The binder covers a largely helical surface of Sphingomonas uracil-DNA glycosylase, where tryptophans and leucines lie among positively charged lysines and arginines.

The target's sequence is: MGAEPDNSWHRSLASALEWWDSAGVDVLVEDEVRDWFAKPAPHRTAPQPEPAVAAPLPAAFPQTFQEFVAWRTGDAAPEAGWHRPFVAPAIVPDAVWTILIDMPEPEDSDTLWGGPAGALLDRMLAAVGLSRDSVQLVPLCFARPLTGQMPTNAASTLVELASQFLSFVRPKKLLLLGHAATRAVLGAEAWPPELRLHDVNRYEANTQVVATYHPRSLIERPAAKSETWKHLLLLSRGPSL

The starting design, a 71-residue minibinder, is: SAEEIYERFLRELMEKNVDPKELKKIILETYEEYEEALENGEATEEEYEEYAQKLINILRFWMTSPEEEEQ

Folding the sequences together gives this model.
Amino acid sequence: MGAEPDNSWHRSLASALEWWDSAGVDVLVEDEVRDWFAKPAPHRTAPQPEPAVAAPLPAAFPQTFQEFVAWRTGDAAPEAGWHRPFVAPAIVPDAVWTILIDMPEPEDSDTLWGGPAGALLDRMLAAVGLSRDSVQLVPLCFARPLTGQMPTNAASTLVELASQFLSFVRPKKLLLLGHAATRAVLGAEAWPPELRLHDVNRYEANTQVVATYHPRSLIERPAAKSETWKHLLLLSRGPSL
Amino acid sequence: SAEEIYERFLRELMEKNVDPKELKKIILETYEEYEEALENGEATEEEYEEYAQKLINILRFWMTSPEEEEQ
């Protein structure tokens, strides 16, 4: 029996399962039926044309991690010409995972991914026993461009700057969230993500890499969470599972 | 042990195409195994609490939150 102990986690599990019984069927059915393809795009216009000429990289990058991150939000950064607010990641020494993301979310102000996409990322991390305190976020863009898409003329420069960021971090485990992050590290042919652990050795470390869907895509298509779960578990455990 | 039960649960999730209903079933079965192990002295209260929390965190990732519904 064993039901005599007053365990708060025991009641928490029972409460979560009861919540899922009452809400999960309705929510999942709605996600698959009502919203899968449903909402017409907002009146958002086609992506704006990109400037024709990419800015050259600076002659020298700063030599320390802290100087590099400060430089990335300064006047010499590629994003400075976008005239959009910078949102820098928090620096997490000795991070267990490193996570490459595309850009700040529209809701962000002083915290990178502080809105709904970030909340889902937090639940993804908790599902593998991690939290924001133990992971290093690395954005490709330190500011969100007006179009919400990485400008074509800046893409190679931003990828190279992200590679430099990753070389300061020296990640053992790297998670790539979404198409842009996946293309930046694994190339366009690695999208859509597969259940595959990649070995990469160009960031001053031997790095295990897994790609998965962007949290905004998972919000729109919750059925894809089953694939993402397997991607997260693979990076967490490696091939032994 | 609680760890062995959890590892079998993870392996089952990796090997199957698990939808939310199957996930719920597997979690319930794993929870029942933990209660049985505790009753039989095969797990400690600390082990049970630790692995039950891991199951809750996995469940919460799969659940759609109100924030997600408003996107």

All structures and outcomes here are computed, by comparing predicted interfaces, and none is measured. Each variant is compared with the parent sequence, the best design so far, and its replacements carry forward only if it improves on that design.

## Positions 16, 17 and 61

Would K16→L/N17→Y/F61→W be a gain or a loss for predicted binding? A large loss. In the parent sequence, F61 of helix 3 nestles among the target's L120, R123, M124, K225, T228 and W229. The variant cannot be placed reliably on the target. Tryptophan may be too bulky for this pocket, though the loop replacements near target K230 could also contribute.

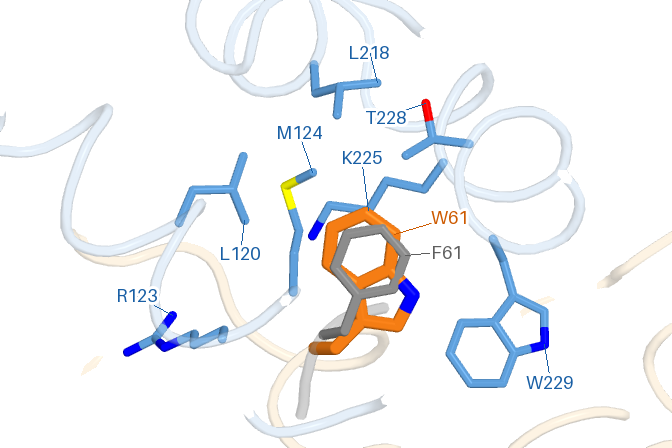
F61→W, with the old side chain gray, the new one orange, and target residues including L120, M124 and W229 blue. Only one of the repeated predictions is pictured each time, with dashes for its possible hydrogen bonds; some don't hold up in repeat predictions, and the text doesn't count them.

## Positions 17, 62 and 64

Does N17→D/W62→F/T64→S reduce predicted binding? No, it increases it, and this becomes the parent sequence. In helix 3, F62 keeps tryptophan's contacts with target S226 and W229 and adds W20 and K225. The loop residues D17 and S64 only graze the target, so the smaller ring is a plausible but unproven source of the gain.

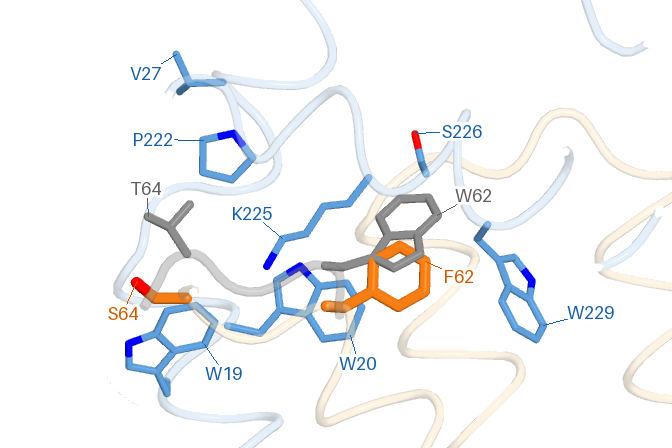
W62→F/T64→S beside target W20, K225, S226 and W229.

## Positions 20, 23 and 31

How would P20→Y/L23→D/Y31→N change the binder's engagement with the target? Predicted engagement stays about the same. Along helix 2, Y20 keeps target W20 but loses V25 and V29, while D23 trades target W20 for a hydrogen bond to S226. N31 gives up tyrosine's hydrogen bond to target H10. The lost contacts appear either dispensable or compensated.

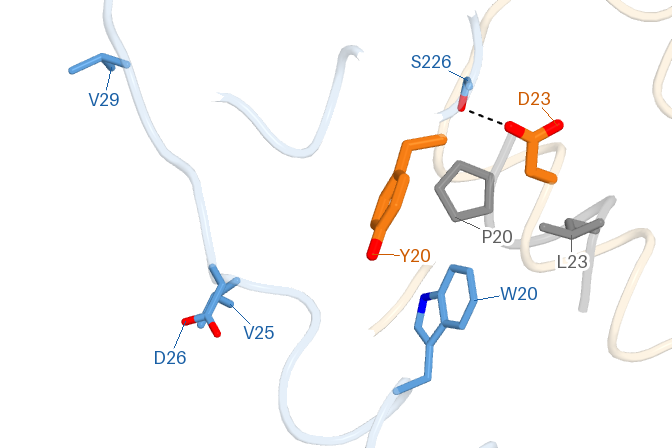
P20→Y/L23→D beside target W20, V25, V29 and S226.

## Positions 61, 69 and 71

Would F61→M/E69→D/Q71→L be a gain or a loss? Neither, as predicted binding hardly moves. M61 occupies phenylalanine's pocket, exchanging target L120 and R123 for A127 and L232. Near the binder's end, D69 forms a salt bridge with target R123 and L71 reaches target W19. A flexible hydrophobic side chain seems acceptable in the pocket, although these additions could mask a cost.

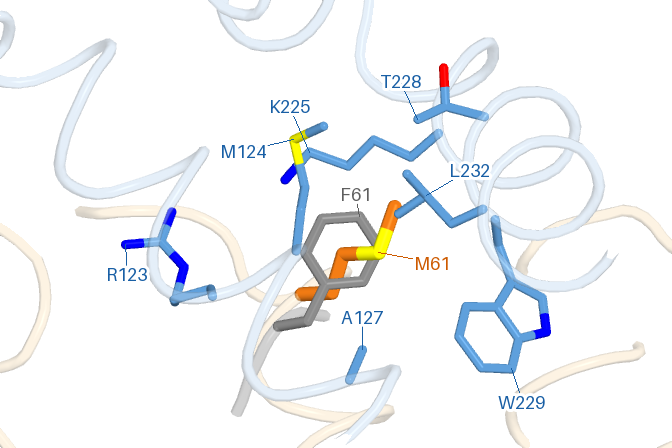
F61→M among target M124, A127, W229 and L232.

## Positions 16, 21 and 64

Does K16→R/K21→N/S64→Y reduce modelled binding? No, it increases it, and all three replacements carry forward. The binder's loop residue S64 only brushes target K225, whereas Y64 lies against target A119, L120, R123 and I219 and hydrogen-bonds to the backbone of P116. Its own backbone also bonds to target K225.

Tyrosine offers both a broad ring and a polar tip, and probably explains the gain, since R16 simply keeps a backbone hydrogen bond to target K230 and position 21 still makes no lasting contact.

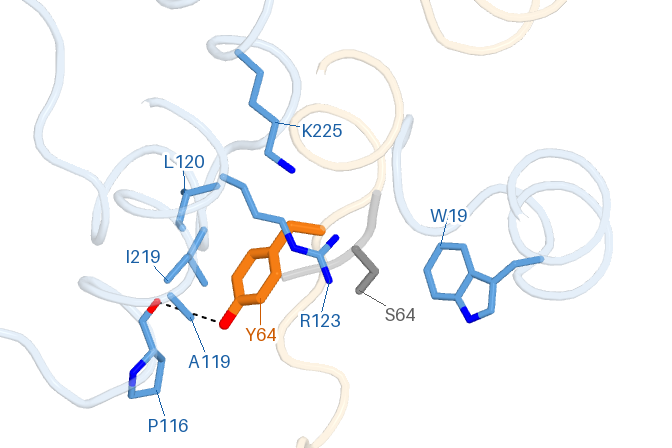
S64→Y beside target P116, A119, L120, R123 and I219.

## Positions 6, 58 and 59

How would Y6→M/I58→W/L59→Q change engagement? It is predicted to weaken it. In helix 3, W58 adds target V128 and L233 to isoleucine's contacts, but Q59 loses leucine's fit against target A16, L17 and W20. Binder position 6 stays out of contact. Putting a polar amide beside that hydrophobic patch may cost more than the tryptophan supplies.

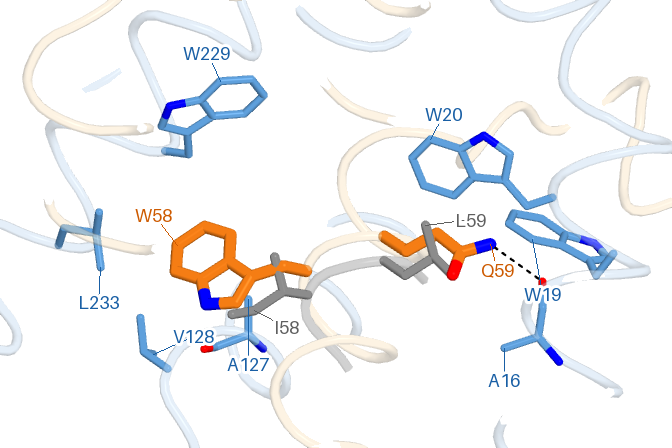
I58→W/L59→Q beside target A16, W20, A127 and W229.

## Positions 6, 31 and 63

Would Y6→K/Y31→F/M63→K be a gain or a loss? A large predicted loss. F31 lacks the hydroxyl that bonds to target H10, while K63, in helix 3, retains methionine's contacts with target W19 and W20. K6 makes no stable contact. The earlier Y31→N variant loses the same bond harmlessly, so added positive charge near a basic surface may matter more.

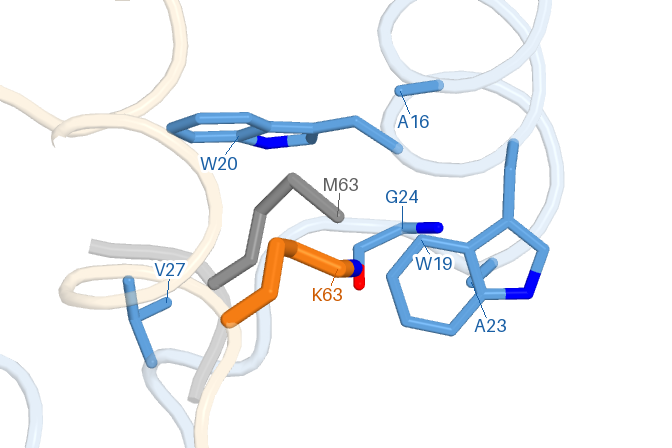
M63→K beside target A16, W19 and W20.

## Positions 10, 18 and 45

Does L10→F/V18→W/E45→D reduce predicted binding? Yes, sharply. In helix 1, L10 touches target W229 and L233, whereas F10 meets L233 and R237. The binder's loop residue W18 presses against target S226, W229 and K230 in place of valine's backbone bond to S226, and D45 is out of contact. The larger side chains may crowd the region around target W229.

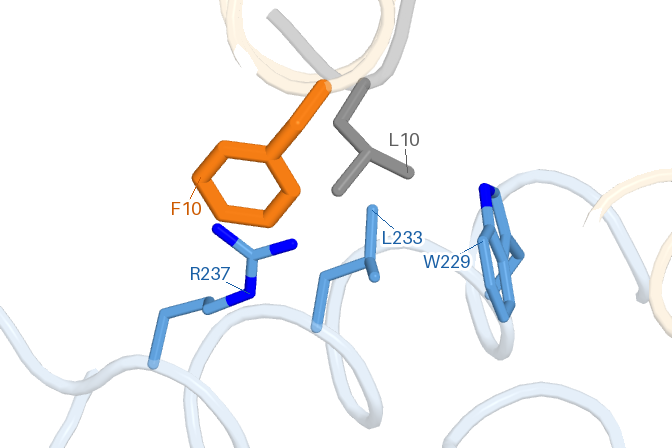
L10→F beside target W229, L233 and R237.

## Positions 24, 59 and 62

How would K24→M/L59→F/F62→W change modelled engagement? It weakens it greatly. M24 cannot keep lysine's salt bridge to target D21, F59 loses target A16 and L17, and W62 loses target W20. The binder shifts, breaking the salt bridge from its E7 to target R237. Extra bulk on helix 3 could be disturbing the whole fit.

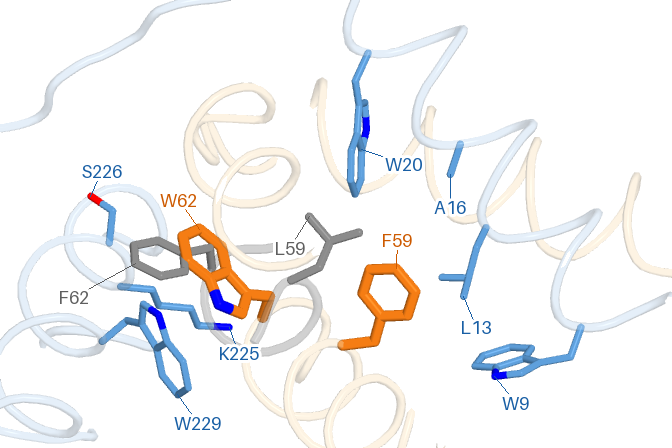
L59→F/F62→W beside target A16, W20, S226 and W229.

## Positions 7, 31 and 49

Would E7→D/Y31→F/E49→A be a gain or a loss for computed binding? A large loss. The binder adopts a different pose, without the links from E7 to target R237, from Y31 to target H10 and from E49 to target W9. Aspartate keeps the charge on helix 1 but may be too short for the salt bridge, though the rearrangement obscures individual effects.

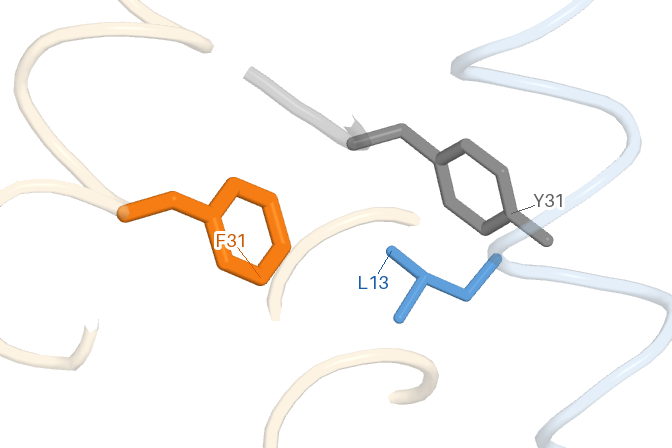
Y31→F near target L13, with the old binder laid onto the new pose.

## Positions 38, 59 and 61

Does L38→I/L59→K/F61→R reduce predicted binding? Yes, severely. No dependable pose emerges, so the new contacts are unknown. In the parent sequence, L38 of helix 2 only skims target D6, while L59 and F61 cover largely hydrophobic surfaces. Burying charge there is a likely problem, especially beside the target's positive R123 and K225.

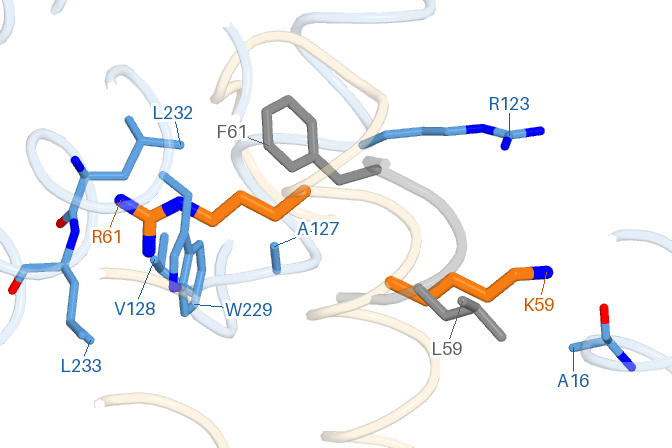
L59→K/F61→R laid onto the parent's pose, near target A16, R123 and W229.

## Positions 56, 57 and 61

How would I56→M/N57→A/F61→D change engagement? Predicted engagement becomes far weaker. In the parent's helix 3, I56 touches target L13 and N57 touches target A126, but the variant has no trustworthy placement. Aspartate is the chief suspect, being both charged and too small to fill the pocket around target M124 and W229.

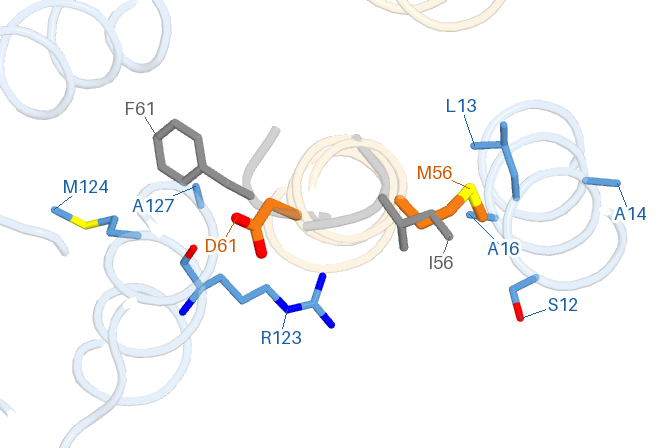
I56→M/F61→D laid onto the parent's pose, near target L13, R123 and M124.

## Positions 23, 62 and 63

Would L23→F/F62→Y/M63→G be a gain or a loss? A large loss in modelled binding. All three positions let go of target W20, and G63 also loses target W19, while Y62 remains against target K225, S226 and W229. Glycine may also loosen the end of helix 3, but no single replacement can be assigned the loss.

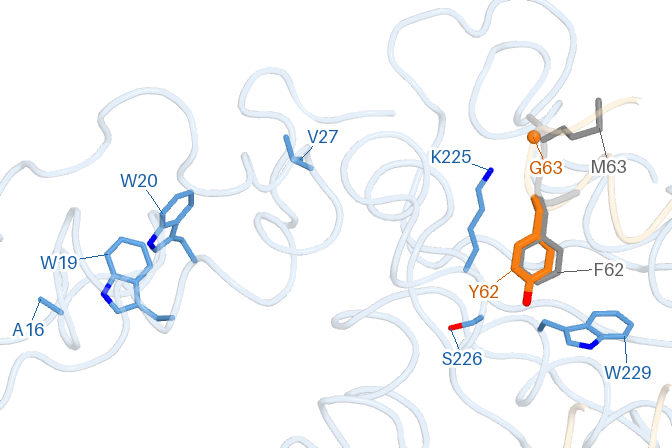
F62→Y/M63→G beside target W19, W20, K225 and W229.

## Positions 13, 16 and 63

Does L13→F/R16→Q/M63→E reduce binding? No, predicted binding roughly holds. In helix 1, F13 keeps target W229 and adds K230, and Q16 preserves the backbone bond to that lysine. E63 gives up target W19 and W20, so methionine's contacts seem inessential here. Glutamate may suit the neighborhood of target K225 better than lysine, and a helix better than glycine.

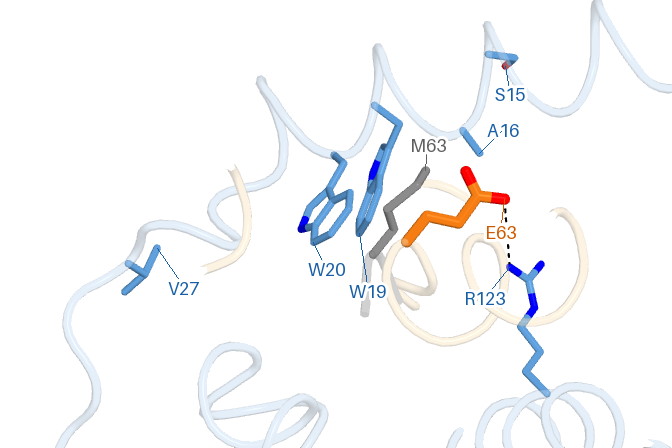
M63→E beside target W19, W20 and R123.

## Positions 10, 16 and 23

How would L10→Q/R16→A/L23→Y change predicted engagement? It weakens it. Q10 keeps target L233 but loses W229, and Y23 moves from target W20 to S226 and K230. A16 retains its backbone bond, yet neighboring D17 loses a salt bridge to target K230. That loss, or a polar residue against a hydrophobic patch, could account for the decline.

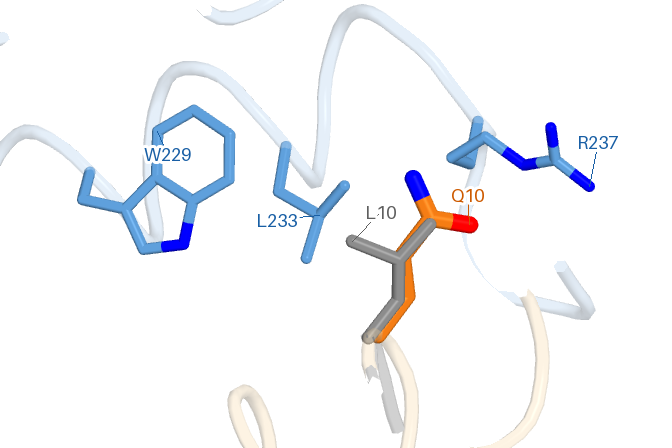
L10→Q beside target W229, L233 and R237.

## Positions 56, 57 and 62

Would I56→M/N57→L/F62→Y be a gain or a loss? A predicted gain, giving a new parent sequence. M56 leaves target L13, L57 touches target A126 as asparagine does, and Y62 keeps target S226 and W229 while losing W20. These contacts do not explain the improvement. Leucine may be a better partner for alanine and favor helix formation. I56→M and F62→Y also occur in much poorer variants, so a combination's outcome need not apply to each member.

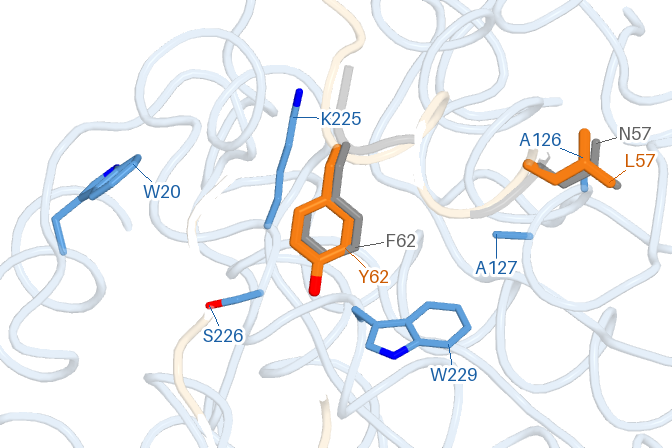
N57→L/F62→Y beside target A126, K225, S226 and W229.

## Positions 3, 7 and 57

Does E3→R/E7→L/L57→N reduce predicted binding? Yes, greatly. L7 loses the salt bridge to target R237 and only grazes L241, and the binder shifts. R3 stays out of contact, while N57 still meets target A126. The outcome fits a role for glutamate at binder position 7, although removing L57 may contribute.

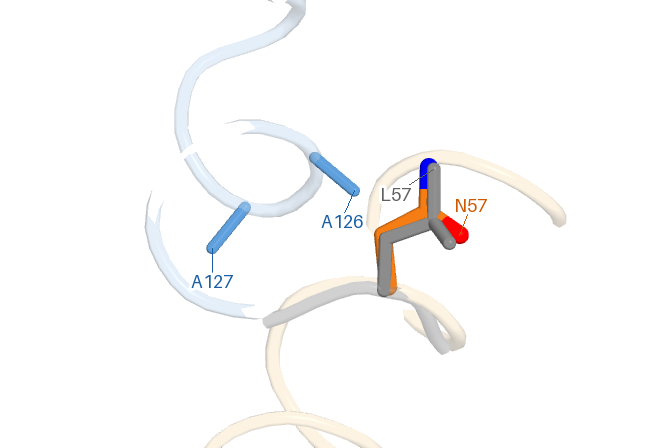
L57→N near target A126 and A127, with the old binder laid onto the new pose.

## What this target favors

The best design overall is: SAEEIYERFLRELMERDVDPNELKKIILETYEEYEEALENGEATEEEYEEYAQKLMLILRFYMYSPEEEEQ

It differs from the start by K16→R/N17→D/K21→N/I56→M/N57→L/W62→Y/T64→Y and is predicted to bind far better, with a confidently modelled interface.

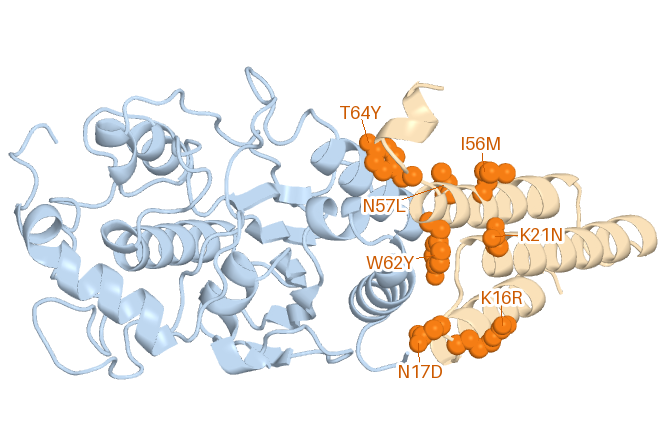
The final complex, with the target pale blue, the binder pale orange and side chains that differ from the start as orange spheres.

The predictions favor an interface centered on binder helix 3 and the following loop. F61 fills the pocket lined by target L120, M124 and W229, where methionine also appears tolerable. Tyrosine or phenylalanine at 62 covers target S226 and W229, Y64 reaches target P116 and I219, and the aliphatic L57 and I58 meet target A126 and W229 respectively.

On helix 1, they favor hydrophobic L10, L13 and M14 against the target's W229 and L233 region. Acidic residues complement the surrounding charge, with binder E7, D17 and E69 pairing with target R237, K230 and R123 respectively. Binder position 16 bonds through its backbone with every side chain seen in a reliable pose.

Because replacements come in groups, the cautions are inferences. The predictions disfavor charge or tryptophan at binder position 61, shortening or neutralizing E7, phenylalanine or glutamine at 10, phenylalanine at 31, and lysine or glycine at 63. They also favor keeping L59, since every variant that replaces it fares worse, even though it is not among the final design's main contacts.